Mutations in a nanobody designed against a DUF6894 family protein

The target is a DUF6894 family protein from Mesorhizobium, or possibly one domain of it. Its site combines a helical face, bearing both charged and hydrophobic side chains, with neighbouring strands and a loop.

Target sequence: MAHGTTSSPPNLGLESLTDSRNNMPRYFLDLYNGDGLTVDREGQVFDTRERLRREAIRILPDIVRDEILEGDRTAITVKVRDENGRQVFEASLVVSSGWCD

Starting nanobody: QVQLVESGGGLVQAGGSLRLSCAASGSIGFIAKMGWYRQAPGKQRELVAAIRYTGKINYADSVKGRFTLSRDNAKNTVYLQMNSLKPEDTAVYYCNVRYGADYWGQGTQVTVSS

All structures here are modelled, so every effect on binding is a prediction rather than a measurement. Numbering is sequential along each chain and follows no antibody scheme. Each mutant is made in the nanobody and compared with the parent sequence, the best design up to that point.

1. Arginine 52 to lysine. This CDR2 arginine lies against target Asp66 and hydrogen-bonds to its backbone. The mutation probably makes no difference to binding, and the parent sequence stays. Lysine forms a salt bridge with target Glu67, perhaps offsetting the lost Asp66 contacts.

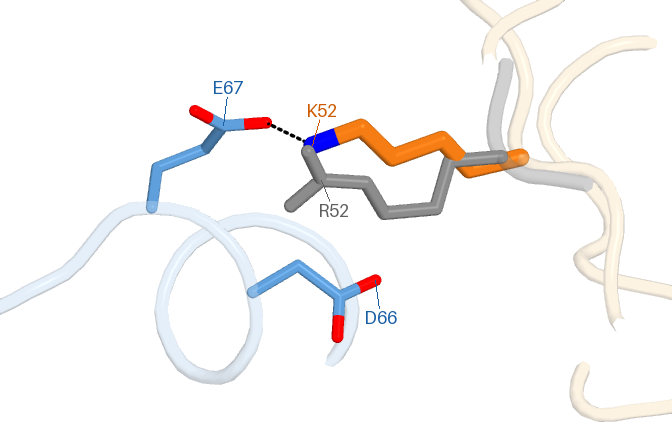
Arginine 52 to lysine beside target Asp66 and Glu67, with the old side chain gray, the new one orange and target residues blue. In every panel, a dashed line is a polar contact in that particular model; a bond that most other predictions lack is treated as absent in the text.

2. Glycine 100 to leucine. In CDR3, Gly100 makes a backbone hydrogen bond to target Asp62. Set against the parent sequence, the variant is a weaker predicted binder and is dropped. No reliable pose emerges; a purely hydrophobic side chain may sit poorly among the charges here.

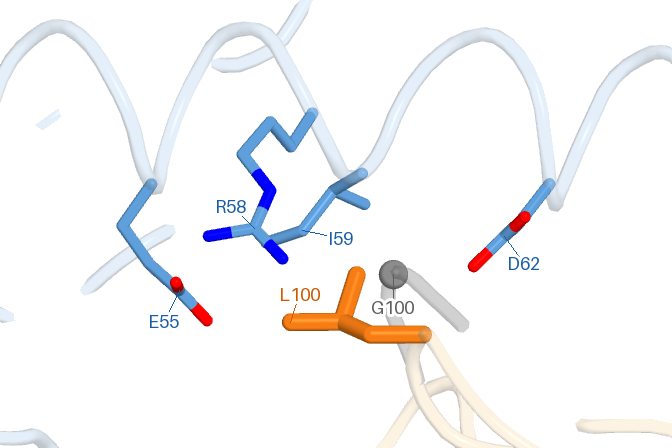
Glycine 100 to leucine, with target Glu55, Arg58, Ile59 and Asp62.

3. Serine 27 to asparagine. Ser27, in CDR1, only grazes target Gln44. The mutation produces tighter predicted binding and enters the parent sequence. The longer amide side chain hydrogen-bonds to Gln44, which plausibly outweighs the loss of a salt bridge between binder Arg98 and target Asp66.

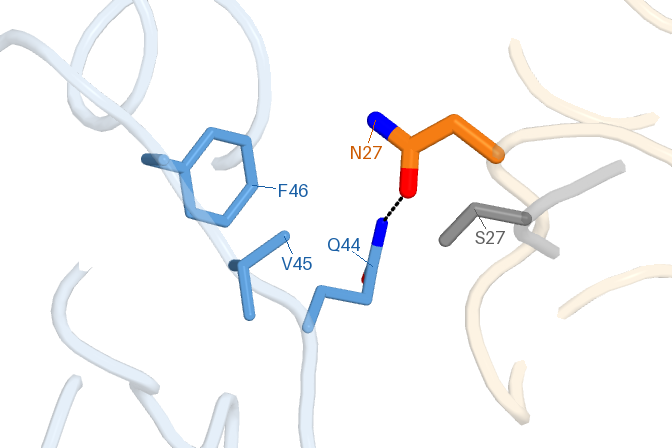
Serine 27 to asparagine, with target Gln44, Val45 and Phe46.

4. Phenylalanine 30 to tryptophan and arginine 52 to lysine. Phe30, in CDR1, rests on target Thr38 and Asp40, while Arg52 holds target Asp66. The predicted verdict is a loss, and neither is kept. The pose is uncertain. Lysine alone was tolerated earlier, so the bulkier ring is the likelier cause.

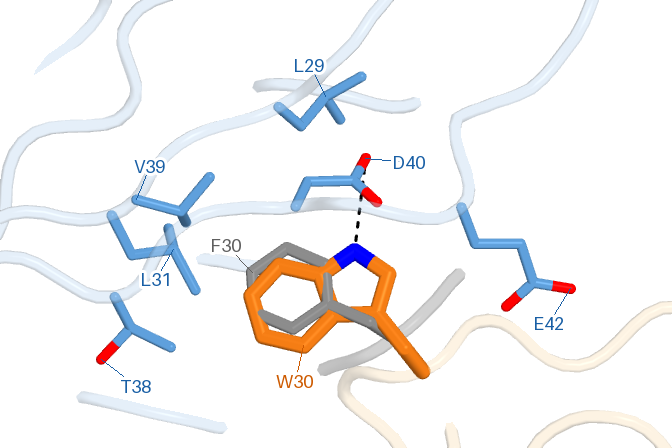
Phenylalanine 30 to tryptophan, with target Leu29, Leu31, Thr38 and Asp40.

5. Tyrosine 53 to threonine. This CDR2 ring covers target Leu31, Thr38 and Ile63. The mutation probably leaves binding unchanged and is not retained. Threonine scarcely reaches those residues, but the nanobody shifts, bringing its Phe30 onto target Ile59 and its Ala32 onto target Asp62, which may compensate.

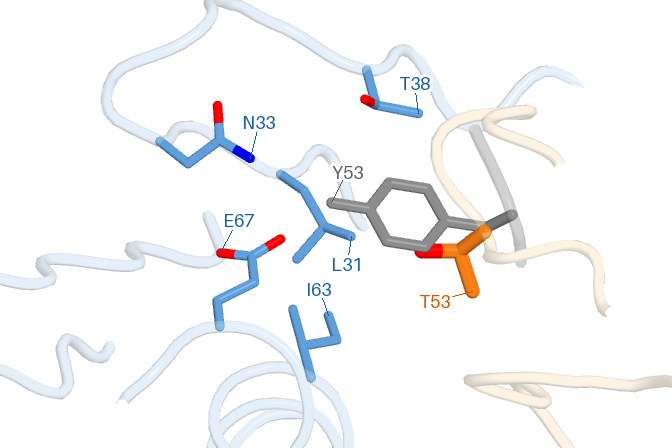
Tyrosine 53 to threonine, with target Leu31, Thr38 and Ile63.

6. Tyrosine 53 to histidine. The same ring over target Leu31, Thr38 and Ile63 is replaced. The variant is expected to bind more weakly than the parent sequence, which stands. The model finds no dependable pose, leaving it unclear why histidine fares worse than threonine.

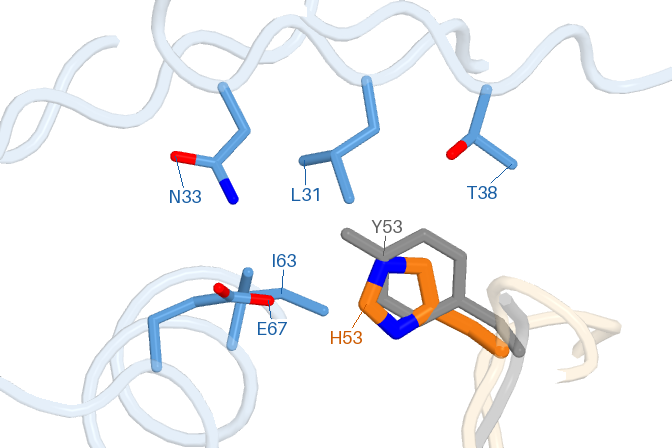
Tyrosine 53 to histidine, with target Leu31, Thr38 and Ile63.

7. Glycine 100 to tryptophan. Gly100 meets target Asp62 through its backbone. The mutation produces far weaker predicted binding and is discarded. With no trustworthy pose, one can only infer that so large a ring is hard to accommodate against the helix.

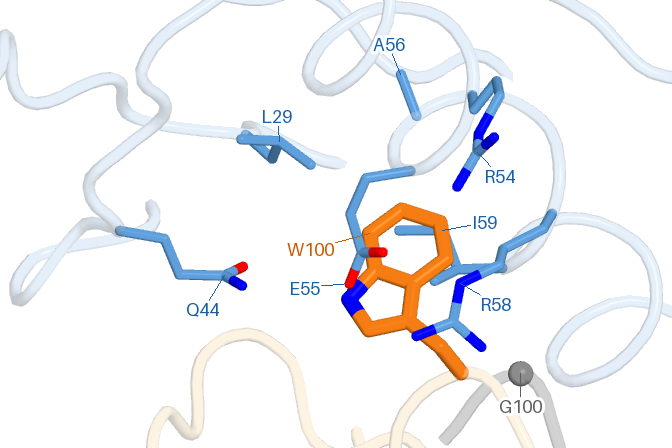
Glycine 100 to tryptophan, laid onto the parent's pose, with target Glu55, Arg58 and Ile59.

8. Glycine 100 to histidine. Again the original contact is the backbone bond to target Asp62. The predicted verdict is neutral, so glycine remains. Histidine keeps that bond, adds hydrogen bonds to target Glu55 and Asp62, and lies along Arg58 and Ile59. These gains may be cancelled by losses elsewhere, including the bond from binder Asn27 to target Gln44.

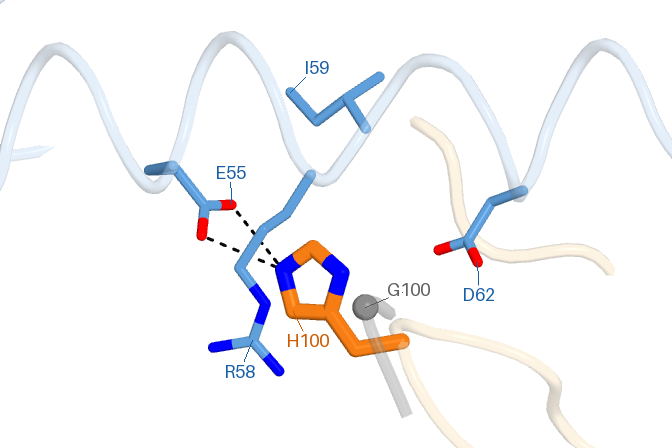
Glycine 100 to histidine, with target Glu55, Arg58, Ile59 and Asp62.

9. Phenylalanine 30 to aspartate and arginine 98 to isoleucine. Phe30 contacts target Thr38 and Asp40; Arg98, in CDR3, lies against target Asp62 and the like-charged Arg65. The pair probably impairs binding and is set aside. No pose is well supported. Placing a carboxylate near target Asp40 and removing a positive charge near Asp62 could each contribute.

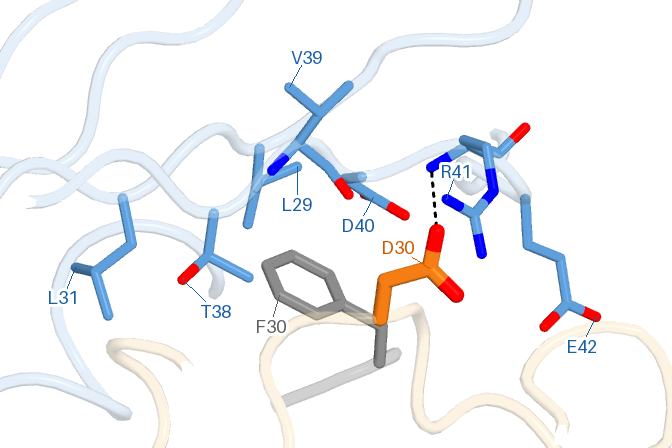
Phenylalanine 30 to aspartate, with target Leu31, Thr38 and Asp40.

10. Arginine 98 to tryptophan. Arg98 spans target Asp62 and Arg65. The variant is a weaker predicted binder than the parent sequence and is not kept. Its pose is unresolved, but the result suggests that a flexible, positive side chain near the target's aspartates is worth any repulsion from Arg65.

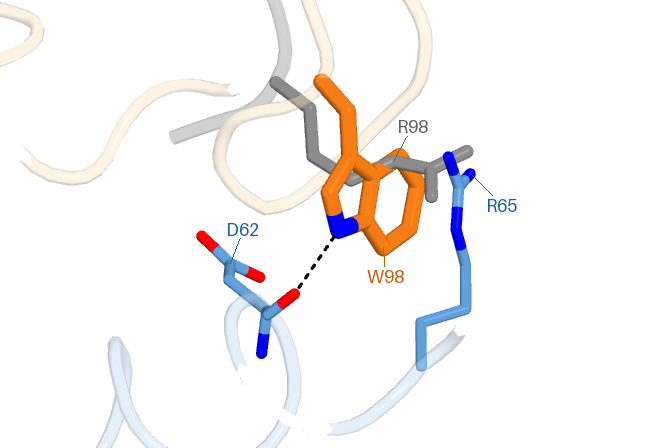
Arginine 98 to tryptophan, with target Asp62 and Arg65.

11. Asparagine 27 to arginine. Asn27 hydrogen-bonds to target Gln44. The mutation produces weaker modelled binding, and asparagine stays. Arginine merely brushes Gln44, and binder Tyr99 loses its packing on target Ile59. Together these losses may outweigh the restored salt bridge from binder Arg98 to target Asp66.

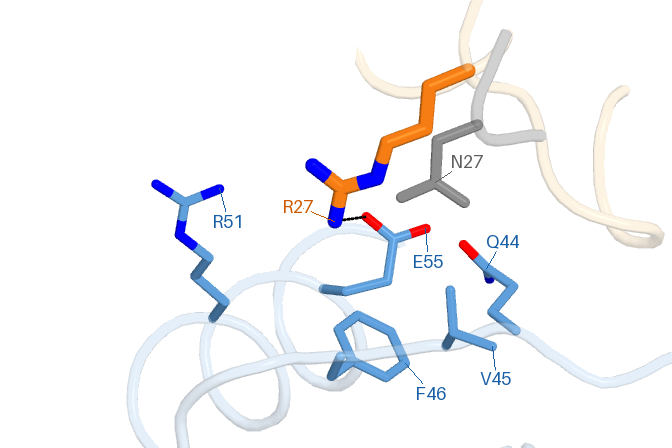
Asparagine 27 to arginine, with target Gln44, Phe46 and Arg51.

12. Tyrosine 53 to phenylalanine and arginine 98 to aspartate. Tyr53 sits on target Leu31, Thr38 and Ile63, and Arg98 on target Asp62 and Arg65. The predicted verdict is a large loss; both are dropped. No credible pose is found. Charge reversal beside target Asp62 and Asp66 is a plausible cause, although the missing hydroxyl cannot be excluded.

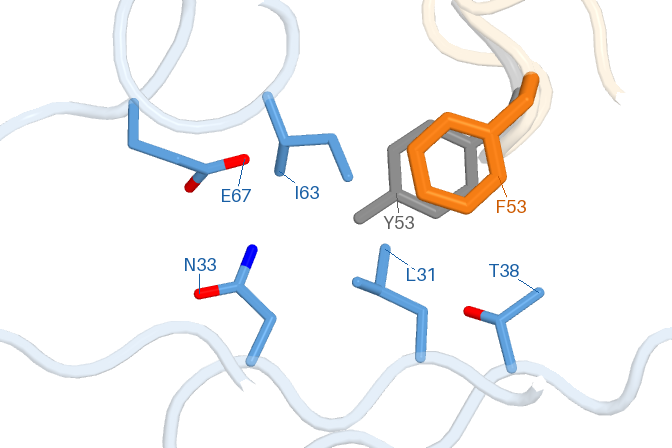
Tyrosine 53 to phenylalanine, laid onto the parent's pose, with target Leu31, Asn33, Thr38 and Ile63.

13. Asparagine 27 to serine and tyrosine 53 to lysine. Asn27 bonds to target Gln44, and Tyr53 covers target Leu31, Thr38 and Ile63. The pair probably makes no difference to binding, and the parent sequence stands. Serine has no steady contact, and lysine only skims target Thr38 and Glu42. A shifted pose may compensate, as binder Phe30 packs against target Ile59 and makes backbone hydrogen bonds to Glu55 and Arg58.

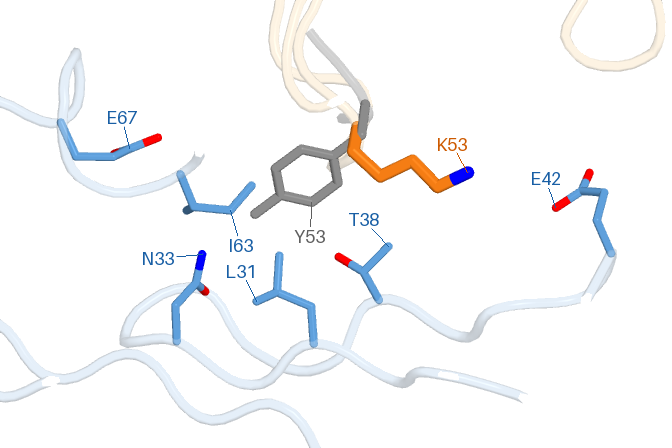
Tyrosine 53 to lysine, with target Leu31, Thr38, Glu42 and Ile63.

14. Glycine 29 to tryptophan and tyrosine 99 to phenylalanine. Gly29, in CDR1, hardly contacts target Gln44. Tyr99, in CDR3, hydrogen-bonds to target Gln44, Glu55 and, through its backbone, Arg58, and leans on Glu55 and Ile59. The variant is a stronger predicted binder and becomes the parent sequence. The pose shifts: Trp29 packs against target Leu29, Gln44, Glu55 and Ile59 and hydrogen-bonds to Glu55, while Phe99 just touches target Asp62. Binder Phe30 moves onto target Leu31, Ile59 and Ile63. CDR1 seems to take over the surface Tyr99 held, burying hydrophobic groups, but neither mutation can be credited alone.

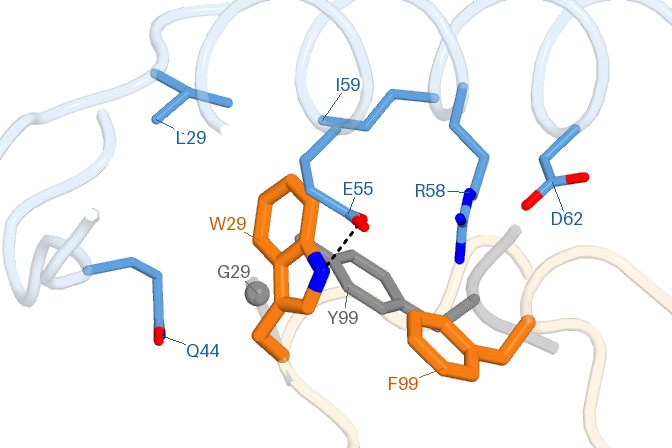
Glycine 29 to tryptophan and tyrosine 99 to phenylalanine, with target Leu29, Gln44, Glu55, Ile59 and Asp62.

15. Glycine 100 to asparagine. Gly100 now makes backbone hydrogen bonds to target Asp62 and Arg65. The mutation produces weaker predicted binding and is rejected. Asparagine only grazes target Arg58 and Asp62, and binder Lys33 no longer rests on target Asp66. Unlike histidine, it apparently offers little in return for the contacts lost.

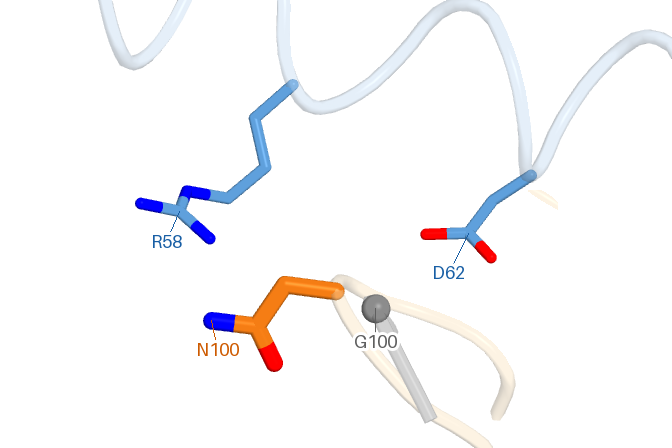
Glycine 100 to asparagine, with target Arg58 and Asp62.

16. Tryptophan 29 to tyrosine. Trp29 lies against target Leu29, Gln44, Glu55 and Ile59, with a hydrogen bond to Glu55. The predicted verdict is a large gain, and tyrosine enters the parent sequence. It packs against target Phe46, Arg51 and Glu55, while binder Phe30 leaves target Leu31 and Ile63 for Leu29, Gln44 and Phe46. The smaller ring probably lets both aromatic residues settle around target Phe46.

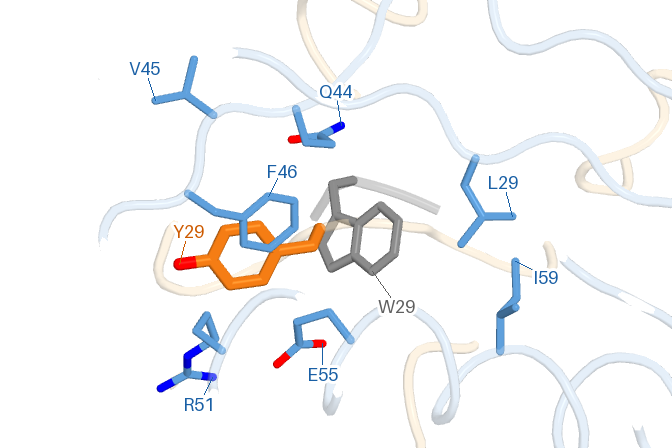
Tryptophan 29 to tyrosine, with target Leu29, Gln44, Phe46, Arg51 and Glu55.

17. Isoleucine 31 to threonine and phenylalanine 99 to leucine. Ile31, in CDR1, lightly touches target Ile59, and Phe99 rests on target Arg58. The pair probably impairs binding severely and is not retained. Threonine makes no lasting contact, and leucine barely reaches target Arg58 and Asp62. Losing an aromatic face against the arginine may matter, but these small changes do not fully explain the drop.

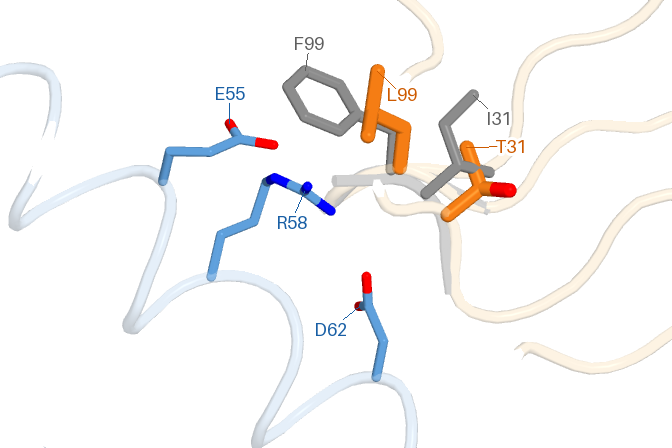
Isoleucine 31 to threonine and phenylalanine 99 to leucine, with target Glu55, Arg58 and Asp62.

18. Asparagine 27 to tyrosine. Asn27 now makes only glancing contact with target Arg51. The variant is a far weaker predicted binder than the parent sequence, which is kept. No convincing pose emerges, and the lost contact is too slight to explain the result; another ring may crowd binder Tyr29.

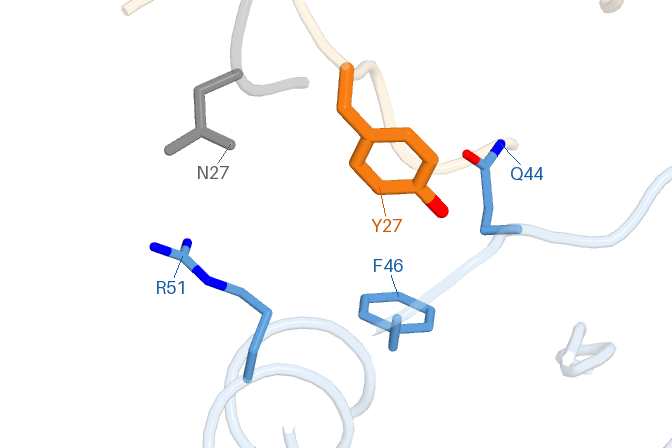
Asparagine 27 to tyrosine, laid onto the parent's pose, with target Gln44, Phe46 and Arg51.

The best design is mutant 16, which differs from the start by Asn27, Tyr29 and Phe99. Its interface is modelled with confidence, and its predicted binding is far better than that of the starting nanobody.

Final sequence: QVQLVESGGGLVQAGGSLRLSCAASGNIYFIAKMGWYRQAPGKQRELVAAIRYTGKINYADSVKGRFTLSRDNAKNTVYLQMNSLKPEDTAVYYCNVRFGADYWGQGTQVTVSS

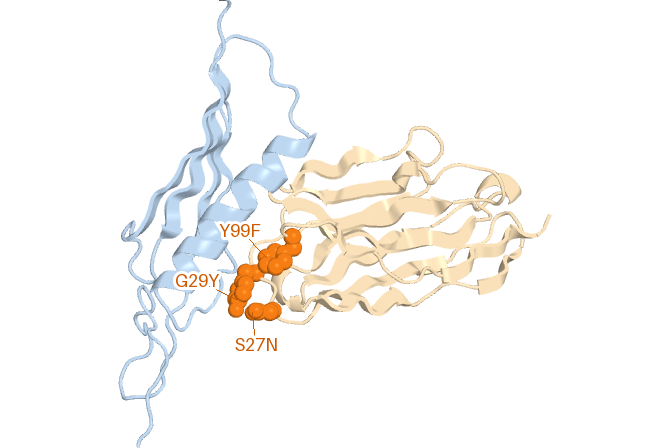
The final complex, with the target pale blue, the nanobody pale orange and side chains that differ from the start as orange spheres.

The predictions favor an aromatic pair in CDR1: tyrosine at 29 against target Phe46, Arg51 and Glu55, and phenylalanine at 30 against target Leu29, Gln44, Phe46, Glu55 and Ala56. Binder Tyr53 covers target Leu29, Leu31, Thr38 and Ile59 and hydrogen-bonds to the Leu29 backbone, although an earlier parent tolerates threonine there. Along the helix, the models favor complementary charges, with binder Lys33 and Arg98 pairing with target Asp66, and binder Asp102 with target Arg65. They also favor phenylalanine at 99 over target Arg58, and glycine at 100 for its backbone bond to target Asp62; only histidine matches glycine there. At 27 they prefer a compact polar asparagine. They argue against arginine or tyrosine at 27, histidine at 53, and leucine, tryptophan or asparagine at 100. Replacing Phe30 or Arg98, or Ile31 and Phe99 together, also appears best avoided, although most of that evidence comes from double mutants.